# Reshaping an antibody against ferric uptake regulation protein

The target was the ferric uptake regulation protein from Bacteroides sp. CAG:927.

Target sequence: MHIINKHDRIISMLTAAGIRLSHQRMAILQYLLDHNTHPTVADIYDHLHPEFPTLSRTTVYNTLKLLVESGAVTQLDIDTESAHYDADLSPHAHFLCRCCRRVFDVPLPSHPLEVPQGFTTDSVSISYHGLCPSCAKDTLLN

Starting antibody Fv, with residues labelled VH or VL and numbered sequentially along each chain: VH: QVQLQQSGAELMKPGASVKISCKSTGYNFTSFSMEWIKQRPGHGLEWIGEINVKAGLANYNEKFKGKATFTADTSSNTAYMQLSSLTFEDSAVYYCARQGDDYSVFGLAYWGQGTSVTVSS VL: DIVMTQSPSSLSASLGGRVTITCKASQDIGKALGWYQHRPGKGPRLLIHYASKLLPGIPSRFSGGGSGRDYSFNISNLEPEDIATYYCLQDDDALTFGGGTKLEIK

Folding the sequences together gives this model.
Amino acid sequence: MHIINKHDRIISMLTAAGIRLSHQRMAILQYLLDHNTHPTVADIYDHLHPEFPTLSRTTVYNTLKLLVESGAVTQLDIDTESAHYDADLSPHAHFLCRCCRRVFDVPLPSHPLEVPQGFTTDSVSISYHGLCPSCAKDTLLN
Amino acid sequence: QVQLQQSGAELMKPGASVKISCKSTGYNFTSFSMEWIKQRPGHGLEWIGEINVKAGLANYNEKFKGKATFTADTSSNTAYMQLSSLTFEDSAVYYCARQGDDYSVFGLAYWGQGTSVTVSS
Amino acid sequence: DIVMTQSPSSLSASLGGRVTITCKASQDIGKALGWYQHRPGKGPRLLIHYASKLLPGIPSRFSGGGSGRDYSFNISNLEPEDIATYYCLQDDDALTFGGGTKLEIK
Repeated sequence: MHIINKHDRIISMLTAAGIRLSHQRMAILQYLLDHNTHPTVADIYDHLHPEFPTLSRTTVYNTLKLLVESGAVTQLDIDTESAHYDADLSPHAHFLCRCCRRVFDVPLPSHPLEVPQGFTTDSVSISYHGLCPSCAKDTLLN
Repeated sequence: QVQLQQSGAELMKPGASVKISCKSTGYNFTSFSMEWIKQRPGHGLEWIGEINVKAGLANYNEKFKGKATFTADTSSNTAYMQLSSLTFEDSAVYYCARQGDDYSVFGLAYWGQGTSVTVSS
Repeated sequence: DIVMTQSPSSLSASLGGRVTITCKASQDIGKALGWYQHRPGKGPRLLIHYASKLLPGIPSRFSGGGSGRDYSFNISNLEPEDIATYYCLQDDDALTFGGGTKLEIK
């Protein structure tokens, strides 16, 4: 069987993770690749459910769990209320707006962060909390 | 050549547990998920669920949650399914199956020979 | 779950003849459908995937087609080895099978 055109990258990513191909799983990954919005399970479900009426939140969660375990997607724990997911694996930081609860990409600081001598660093995660420009503007208007 | 060899027939009593094995040869075991399928006499085929061998993560058909448990042993290239709290409705032939080699194949191209489980008092 | 309604449940046909089996899905499955042959004492055998694509080594007298919710499977020039139960399987979501069609040669 051949899936024509643009899906070769998605098929390659799922196959590399040992994930059985399905139309719903491909759609979940496609959504993450097409949208840099750091969606939650609910965001993905709400977007896809009209096209896939039998899609469950459990299917979305289980697919994301497989993708995170394989290293294809990053789970962001910046928001204590919900996990967010990011298919952009390039180095960057994240900003959580306390008002709209959206997560934004922000650049890493331009200066190196220091770690005390003797520590072995395996990873660095930089997270900001505050108000996004839109919500800050709305607060000023009220 | 891909082969899936299942364990032999089981005669069980209600309330017991049984563990069915599916030994893989001819391919890289961790590169594919393993599917489990049930066939009751006089009924069709029914998907129980799957295990992603690389991640060690199982996904179950809601109907079989609490009934079936999947594991995999990468040192022996063997997938397992345990059925718990057996009832007469669990009497069936159980298959393991794997998707085809071509990355564009959605179908289950490789099947085990089946394992018959009979539950009787 | 996506329900697959397969018809007929049984068939009887003559050698050299032709049979048609249908499956209807409860929703559009985008051709994510396979056809399987199941002979007693053996595991099922995948004949056709993606509604119409024959697997390597499968005789061209087997064919499939359809789209959306409606799919068909045909065997032409029936041979004695075609005695089996045939199933459709949707693989767009959690796998669900049609009820099966038992084929006998009279």

All structures and outcomes here were computed, and none was tested in the lab.

## VH N52R and VL Y50F/D93L

VH Asn52 hydrogen-bonded to the target's Ala17 and Gly18 backbone and touched Leu66. VL Tyr50 rested against target Met1, and VL Asp93 against Gln24. Predicted affinity fell sharply, and no reliable binding position emerged. Arginine may have been too long for the space beside Gly18, though any of the swaps could have contributed.

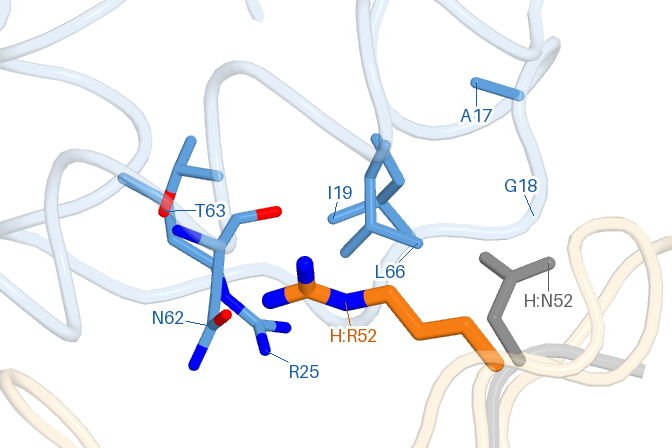
VH N52R overlaid on the earlier pose near target Ala17, Gly18 and Leu66, with the old side chain gray, the new one orange and target residues blue. These views use one predicted model apiece and draw its polar contacts as dashes; the discussion ignores those that don't recur across predictions.

## VH N52L/L57K/N59Q

Alongside VH Asn52, this design changed VH Leu57, which lay across target Lys65, Leu66 and Glu69, and VH Asn59, which hydrogen-bonded to Asn62. Predicted affinity decreased. VH Gln59 reached target Arg25, but VH Leu52 could not bond to the backbone, and VH Lys57 touched only Glu69. Those losses may have outweighed the gain.

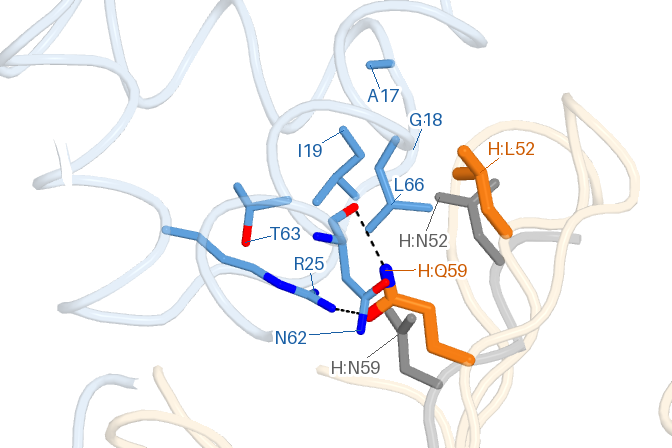
VH N52L/N59Q beside target Gly18, Arg25, Asn62 and Leu66.

## VH E35Y/N52T/S104M

VH Glu35 formed a salt bridge with target Arg20, VH Asn52 held the Ala17–Gly18 backbone, and VH Ser104 grazed His2. Predicted affinity fell steeply, with no dependable model of the complex. Replacing an arginine's charge partner with a bulky neutral ring was a plausible cause.

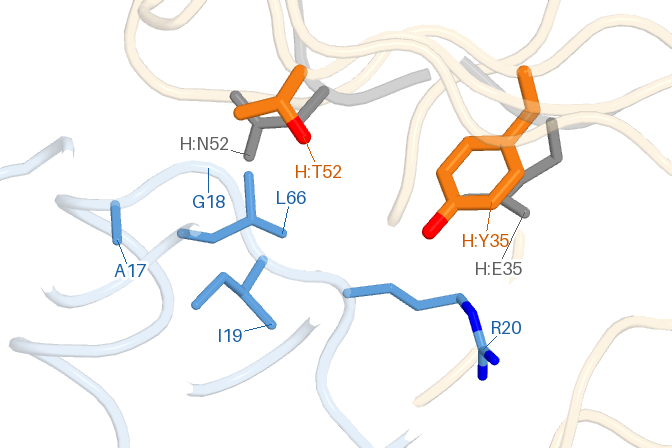
VH E35Y/N52T near target Gly18 and Arg20.

## VH N52M and VL D92Q

VL Asp92, hydrogen-bonded to target His23 and the Gln24 backbone, changed along with VH Asn52. Predicted affinity fell. VL Gln92 kept the backbone bonds and reached target Phe52, while VH Met52 traded polar contacts for packing on Ile19 and Leu66. As with leucine, a sizeable greasy side chain seemed a poor match there.

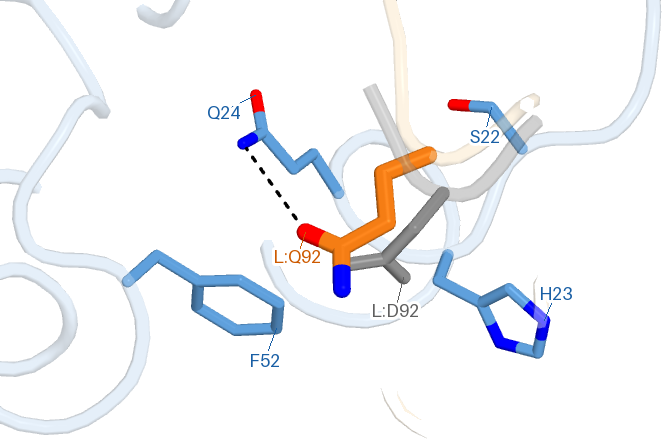
VL D92Q with target Ser22, His23, Gln24 and Phe52.

## VH N52A/L57V/F106L and VL D93A

This design trimmed VH Asn52, VH Leu57 on the target's Leu66 helix, VH Phe106 on Leu21 and Met26, and VL Asp93 by Gln24. Predicted affinity held about steady. VH Ala52 hardly reached the target, VH Val57 and VH Leu106 kept some packing, and the VL Ala93 backbone bonded to Arg20. The hydrogen bonds of VH Asn52 looked dispensable with a small replacement.

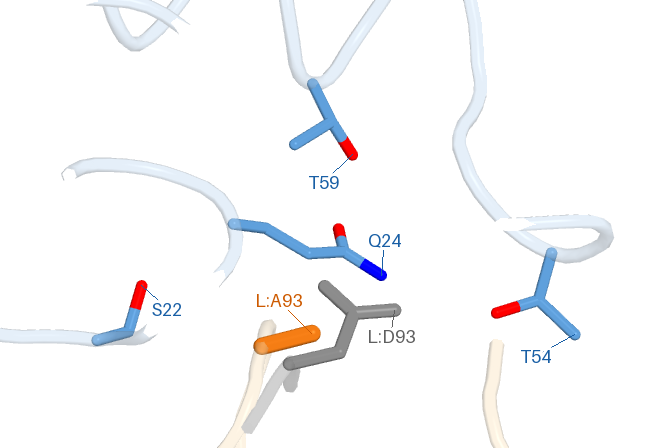
VL D93A near target Ser22, Gln24 and Thr59.

## VH E35Q/F106A and VL D91R/L95Y

VH Glu35 and VL Leu95 both contacted target Arg20, VL Asp91 sat loosely beside it, and VH Phe106 covered Leu21 and Met26. Predicted affinity decreased drastically, leaving the binding position uncertain. Removing acids and adding a positive charge near Arg20 probably made that pocket inhospitable.

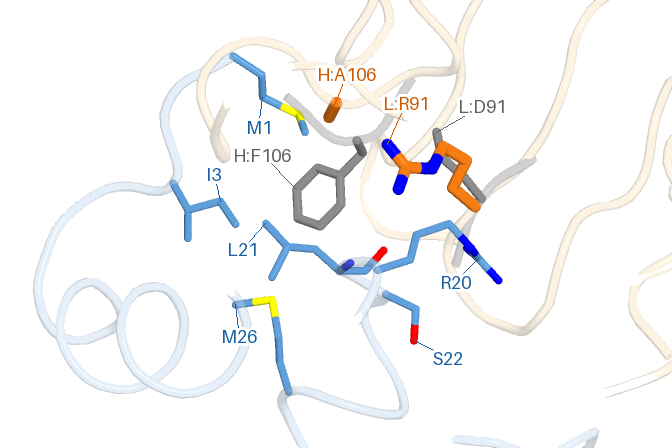
VH F106A and VL D91R overlaid on the earlier pose near target Arg20, Leu21 and Met26.

## VH E35Y/N59H/S104W

These swaps replaced VH Glu35 at target Arg20, VH Asn59 at Asn62 and VH Ser104 near His2. A large fall in predicted affinity followed, without a trustworthy pose. Every design lacking VH Glu35 had now fared this way, suggesting that its salt bridge mattered, although it never changed alone.

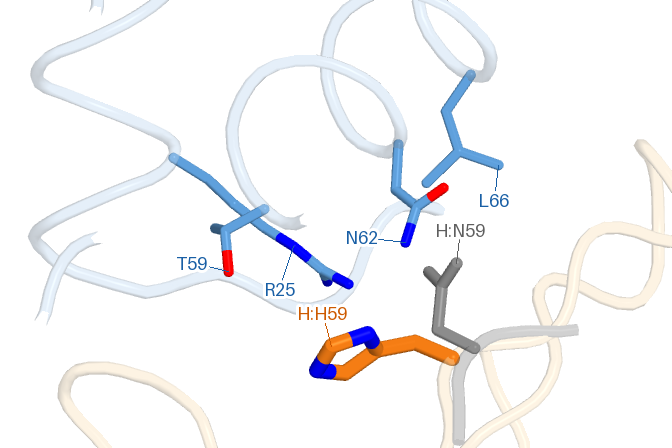
VH N59H overlaid on the earlier pose near target Arg25, Asn62 and Leu66.

## VH N52K/F106L

VH Asn52 bonded to the target's Ala17 and Gly18, while VH Phe106 lay on Leu21 and Met26. Predicted affinity fell sharply, and the complex could not be placed reliably. Since VH F106L had been tolerated in another combination, the long, positive lysine was the likelier culprit.

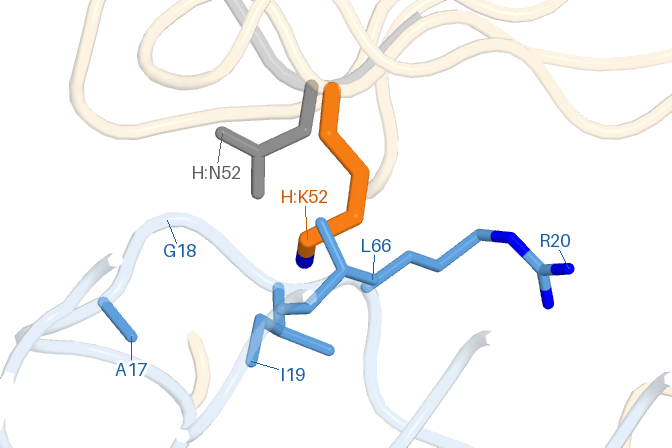
VH N52K overlaid on the earlier pose near target Gly18, Arg20 and Leu66.

## VH N59S/Q99W and VL D93S

VH Asn59 contacted target Asn62, VH Gln99 leaned on Arg20, and VL Asp93 touched Gln24. Predicted affinity decreased steeply, and no convincing pose remained. Tryptophan may have crowded Arg20, but its effect could not be separated from the others.

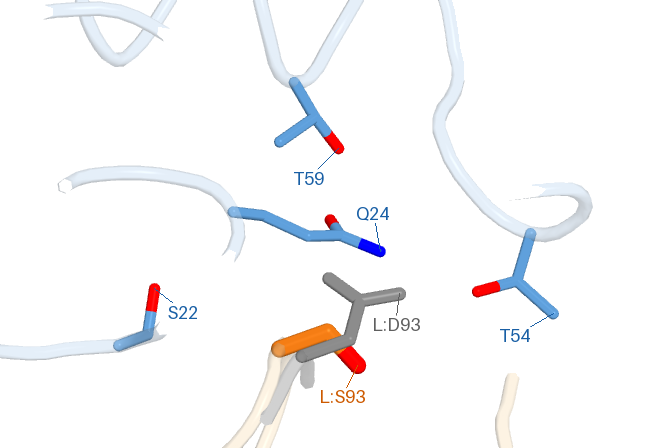
VL D93S near target Ser22, Gln24 and Thr59.

## VH N52H and VL A32Y

This design changed VH Asn52, on the target's Ala17–Gly18 backbone, and VL Ala32, which had no stable contact. Predicted affinity rose, making it the current lead. VH His52 preserved the backbone bonds and added packing on target Ile19, while VL Tyr32 reached Ser22, His23 and Met26. Extra coverage with those bonds intact probably helped, though neither swap was tested alone.

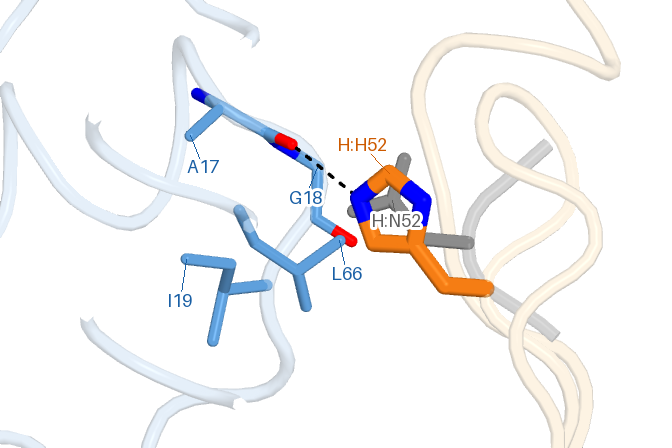
VH N52H with target Ala17, Gly18, Ile19 and Leu66.

## VH H52S and VL D92S/D93Q

In the current lead, VH His52 held the target's Ala17–Gly18 backbone, VL Asp92 bonded to Arg20 and Gln24, and VL Asp93 engaged Arg25 and Thr59. Predicted affinity was essentially unchanged, so the swaps were not kept. VH Ser52 made little contact, VL Ser92 bonded through its backbone, and VL Gln93 exchanged the Arg25 salt bridge for a hydrogen bond to Thr54. A restored bond from VH Lys54 to target Ala16 may have helped compensate.

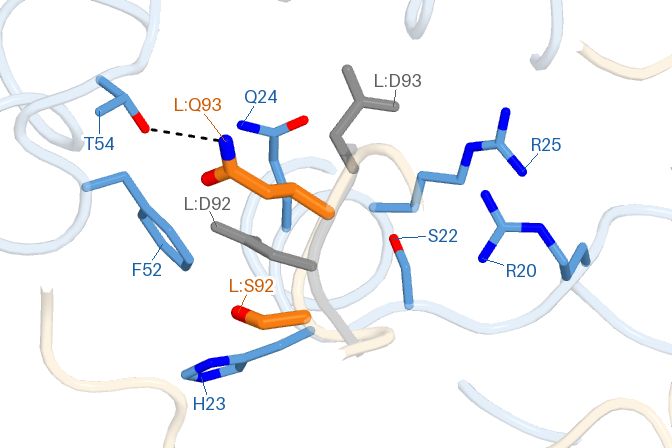
VL D92S/D93Q near target His23, Gln24, Arg25 and Thr54.

## VH S33H and VL G30Q

VH Ser33 hydrogen-bonded to the target's Gly18 backbone, and VL Gly30 just brushed His23. Predicted affinity decreased. VH His33 added contacts with target Ile19 and Arg20, and VL Gln30 bonded to Glu51, while VL Ile29 lost its bond to His23 and VL Tyr32 slipped off Ser22. The contacts did not clearly explain the result.

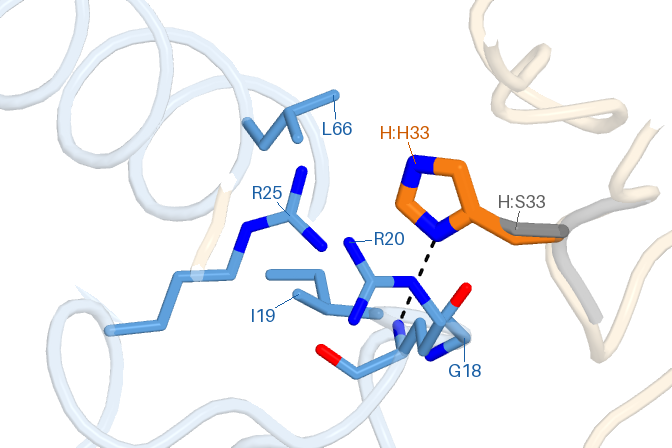
VH S33H beside target Gly18, Ile19 and Arg20.

## VH L57I and VL D93E/L95V

VH Leu57 rested on target Asn62 and Leu66, VL Asp93 paired with Arg25, and VL Leu95 flanked Arg20. These conservative swaps brought a fall in predicted affinity. VH Ile57 stayed on Leu66, but VL Glu93 lost the salt bridge and VL Val95 scarcely reached Arg20. Since an earlier design had tolerated losing that bridge, the looser packing on Arg20 may have mattered more.

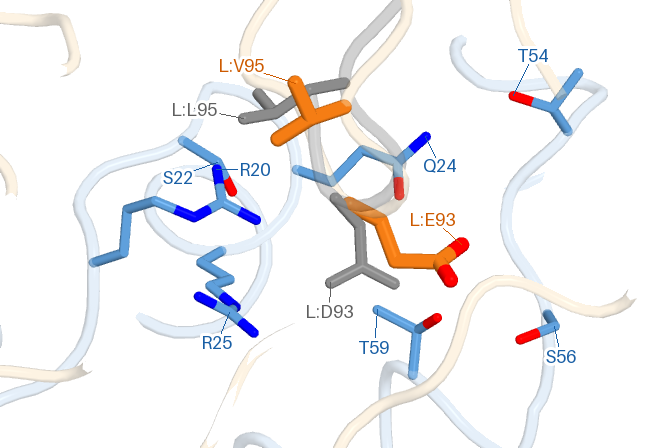
VL D93E/L95V near target Arg20, Arg25 and Thr59.

## VH H52A/A55L/G100S and VL D92N

VH His52 bonded to target Ala17 and Gly18, VH Ala55 skimmed Leu66 and Glu69, VH Gly100 made no lasting contact, and VL Asp92 held Arg20 and Gln24. Predicted affinity increased, and this became the current lead. VH Leu55 spread across target Ile19, Leu66, Glu69 and Ser70, perhaps using room freed by VH Ala52. VL Asn92 made backbone bonds to Ser22 and Gln24, while VH Ser100 stayed clear of the target. Burying the Ile19–Leu66 patch was a likely benefit.

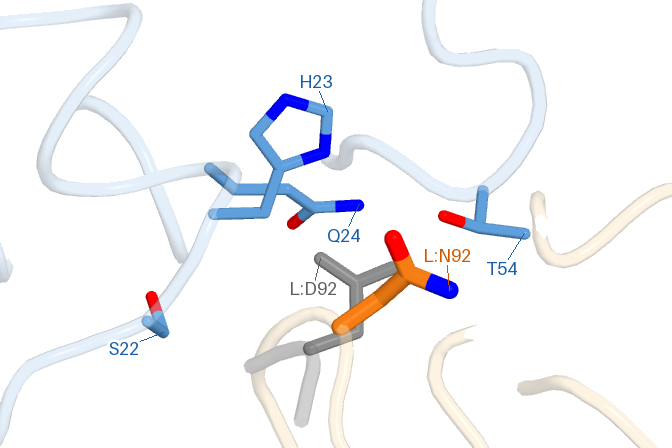
VL D92N beside target Ser22, His23 and Gln24.

## VH F32L/L55V/Y103W

VH Phe32 grazed target Gly18, VH Leu55 covered the Ile19–Leu66 patch, and VH Tyr103 lay on Ile11, Thr15 and Leu21. Predicted affinity fell a long way. VH Leu32 remained peripheral, VH Val55 lost Ile19 and Leu66, and VH Trp103 kept only Thr15. Uncovering both hydrophobic patches probably accounted for much of the decrease.

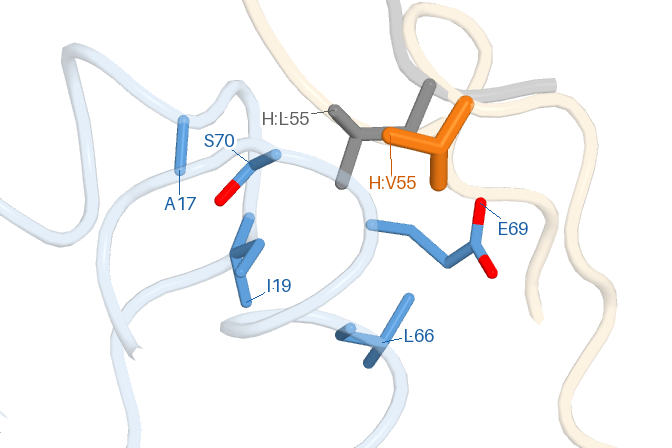
VH L55V with target Ile19, Leu66, Glu69 and Ser70.

## VH S33T/N59Q and VL G30Q

VH Ser33 shared a backbone bond with target Gly18, VH Asn59 touched Asn62, and VL Gly30 lacked a steady partner. Predicted affinity rose, and the swaps joined the current lead. VH Thr33 added bonding and packing at target Arg20, VH Gln59 bonded to the Asn62 backbone and reached Leu66, and VL Gln30 engaged Glu51 and Pro53. Both glutamines had appeared in designs with lower predicted affinity, so their value may have depended on the accompanying swaps.

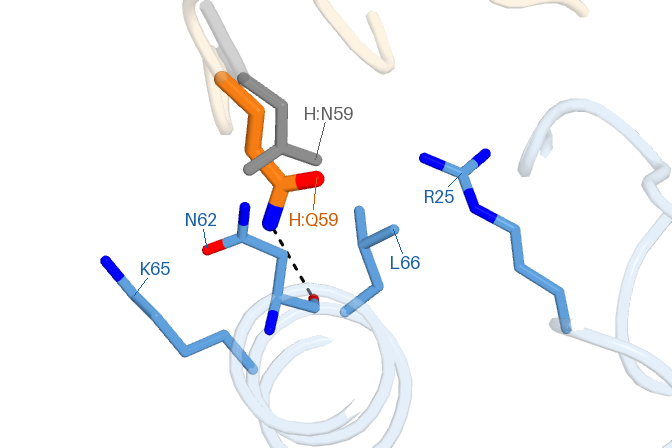
VH N59Q with target Arg25, Asn62, Lys65 and Leu66.

## What the predictions favored

That design was the best overall, with a confidently modelled interface and far higher predicted affinity than the start. It carried VH S33T/N52A/A55L/N59Q/G100S and VL G30Q/A32Y/D92N.

Final sequence: VH: QVQLQQSGAELMKPGASVKISCKSTGYNFTSFTMEWIKQRPGHGLEWIGEIAVKLGLAQYNEKFKGKATFTADTSSNTAYMQLSSLTFEDSAVYYCARQSDDYSVFGLAYWGQGTSVTVSS VL: DIVMTQSPSSLSASLGGRVTITCKASQDIQKYLGWYQHRPGKGPRLLIHYASKLLPGIPSRFSGGGSGRDYSFNISNLEPEDIATYYCLQDNDALTFGGGTKLEIK

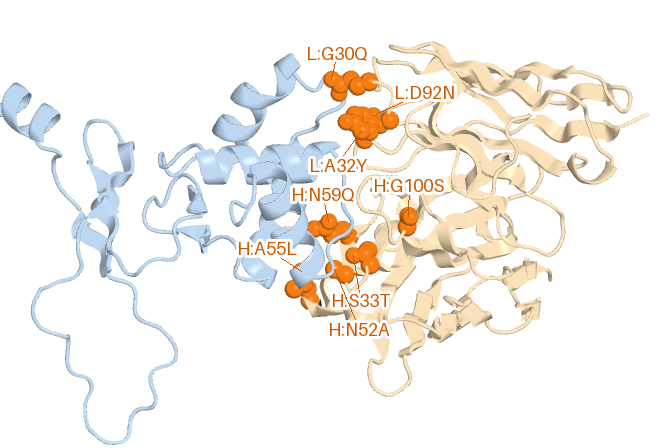
The final complex, with the target pale blue, the binder pale orange and the changed side chains as orange spheres.

The predictions favored an acidic pocket around the target's Arg20 and Arg25, supplied by VH Glu35, VH Glu50 and VL Asp93, with VH Gln99 and VL Leu95 lining it. Of those acids, VL Asp93 appeared replaceable. Hydrophobic coverage came from VH Leu55 and VH Leu57 around target Leu66, and from VH Tyr103 and VH Phe106 around Leu21. VL Tyr32 covered target His23, while polar VH Thr33, VH Gln59 and VL Gln30 bonded to exposed backbone.

At VH position 52, the models accepted alanine or serine, or the backbone-bonding asparagine and histidine, but disfavored designs with long or greasy side chains there. Although swaps always came in groups, the predictions also argued against removing VH Glu35, shortening VH Leu55 or VL Leu95, and bringing bulky rings or positive charge next to the target's Arg20.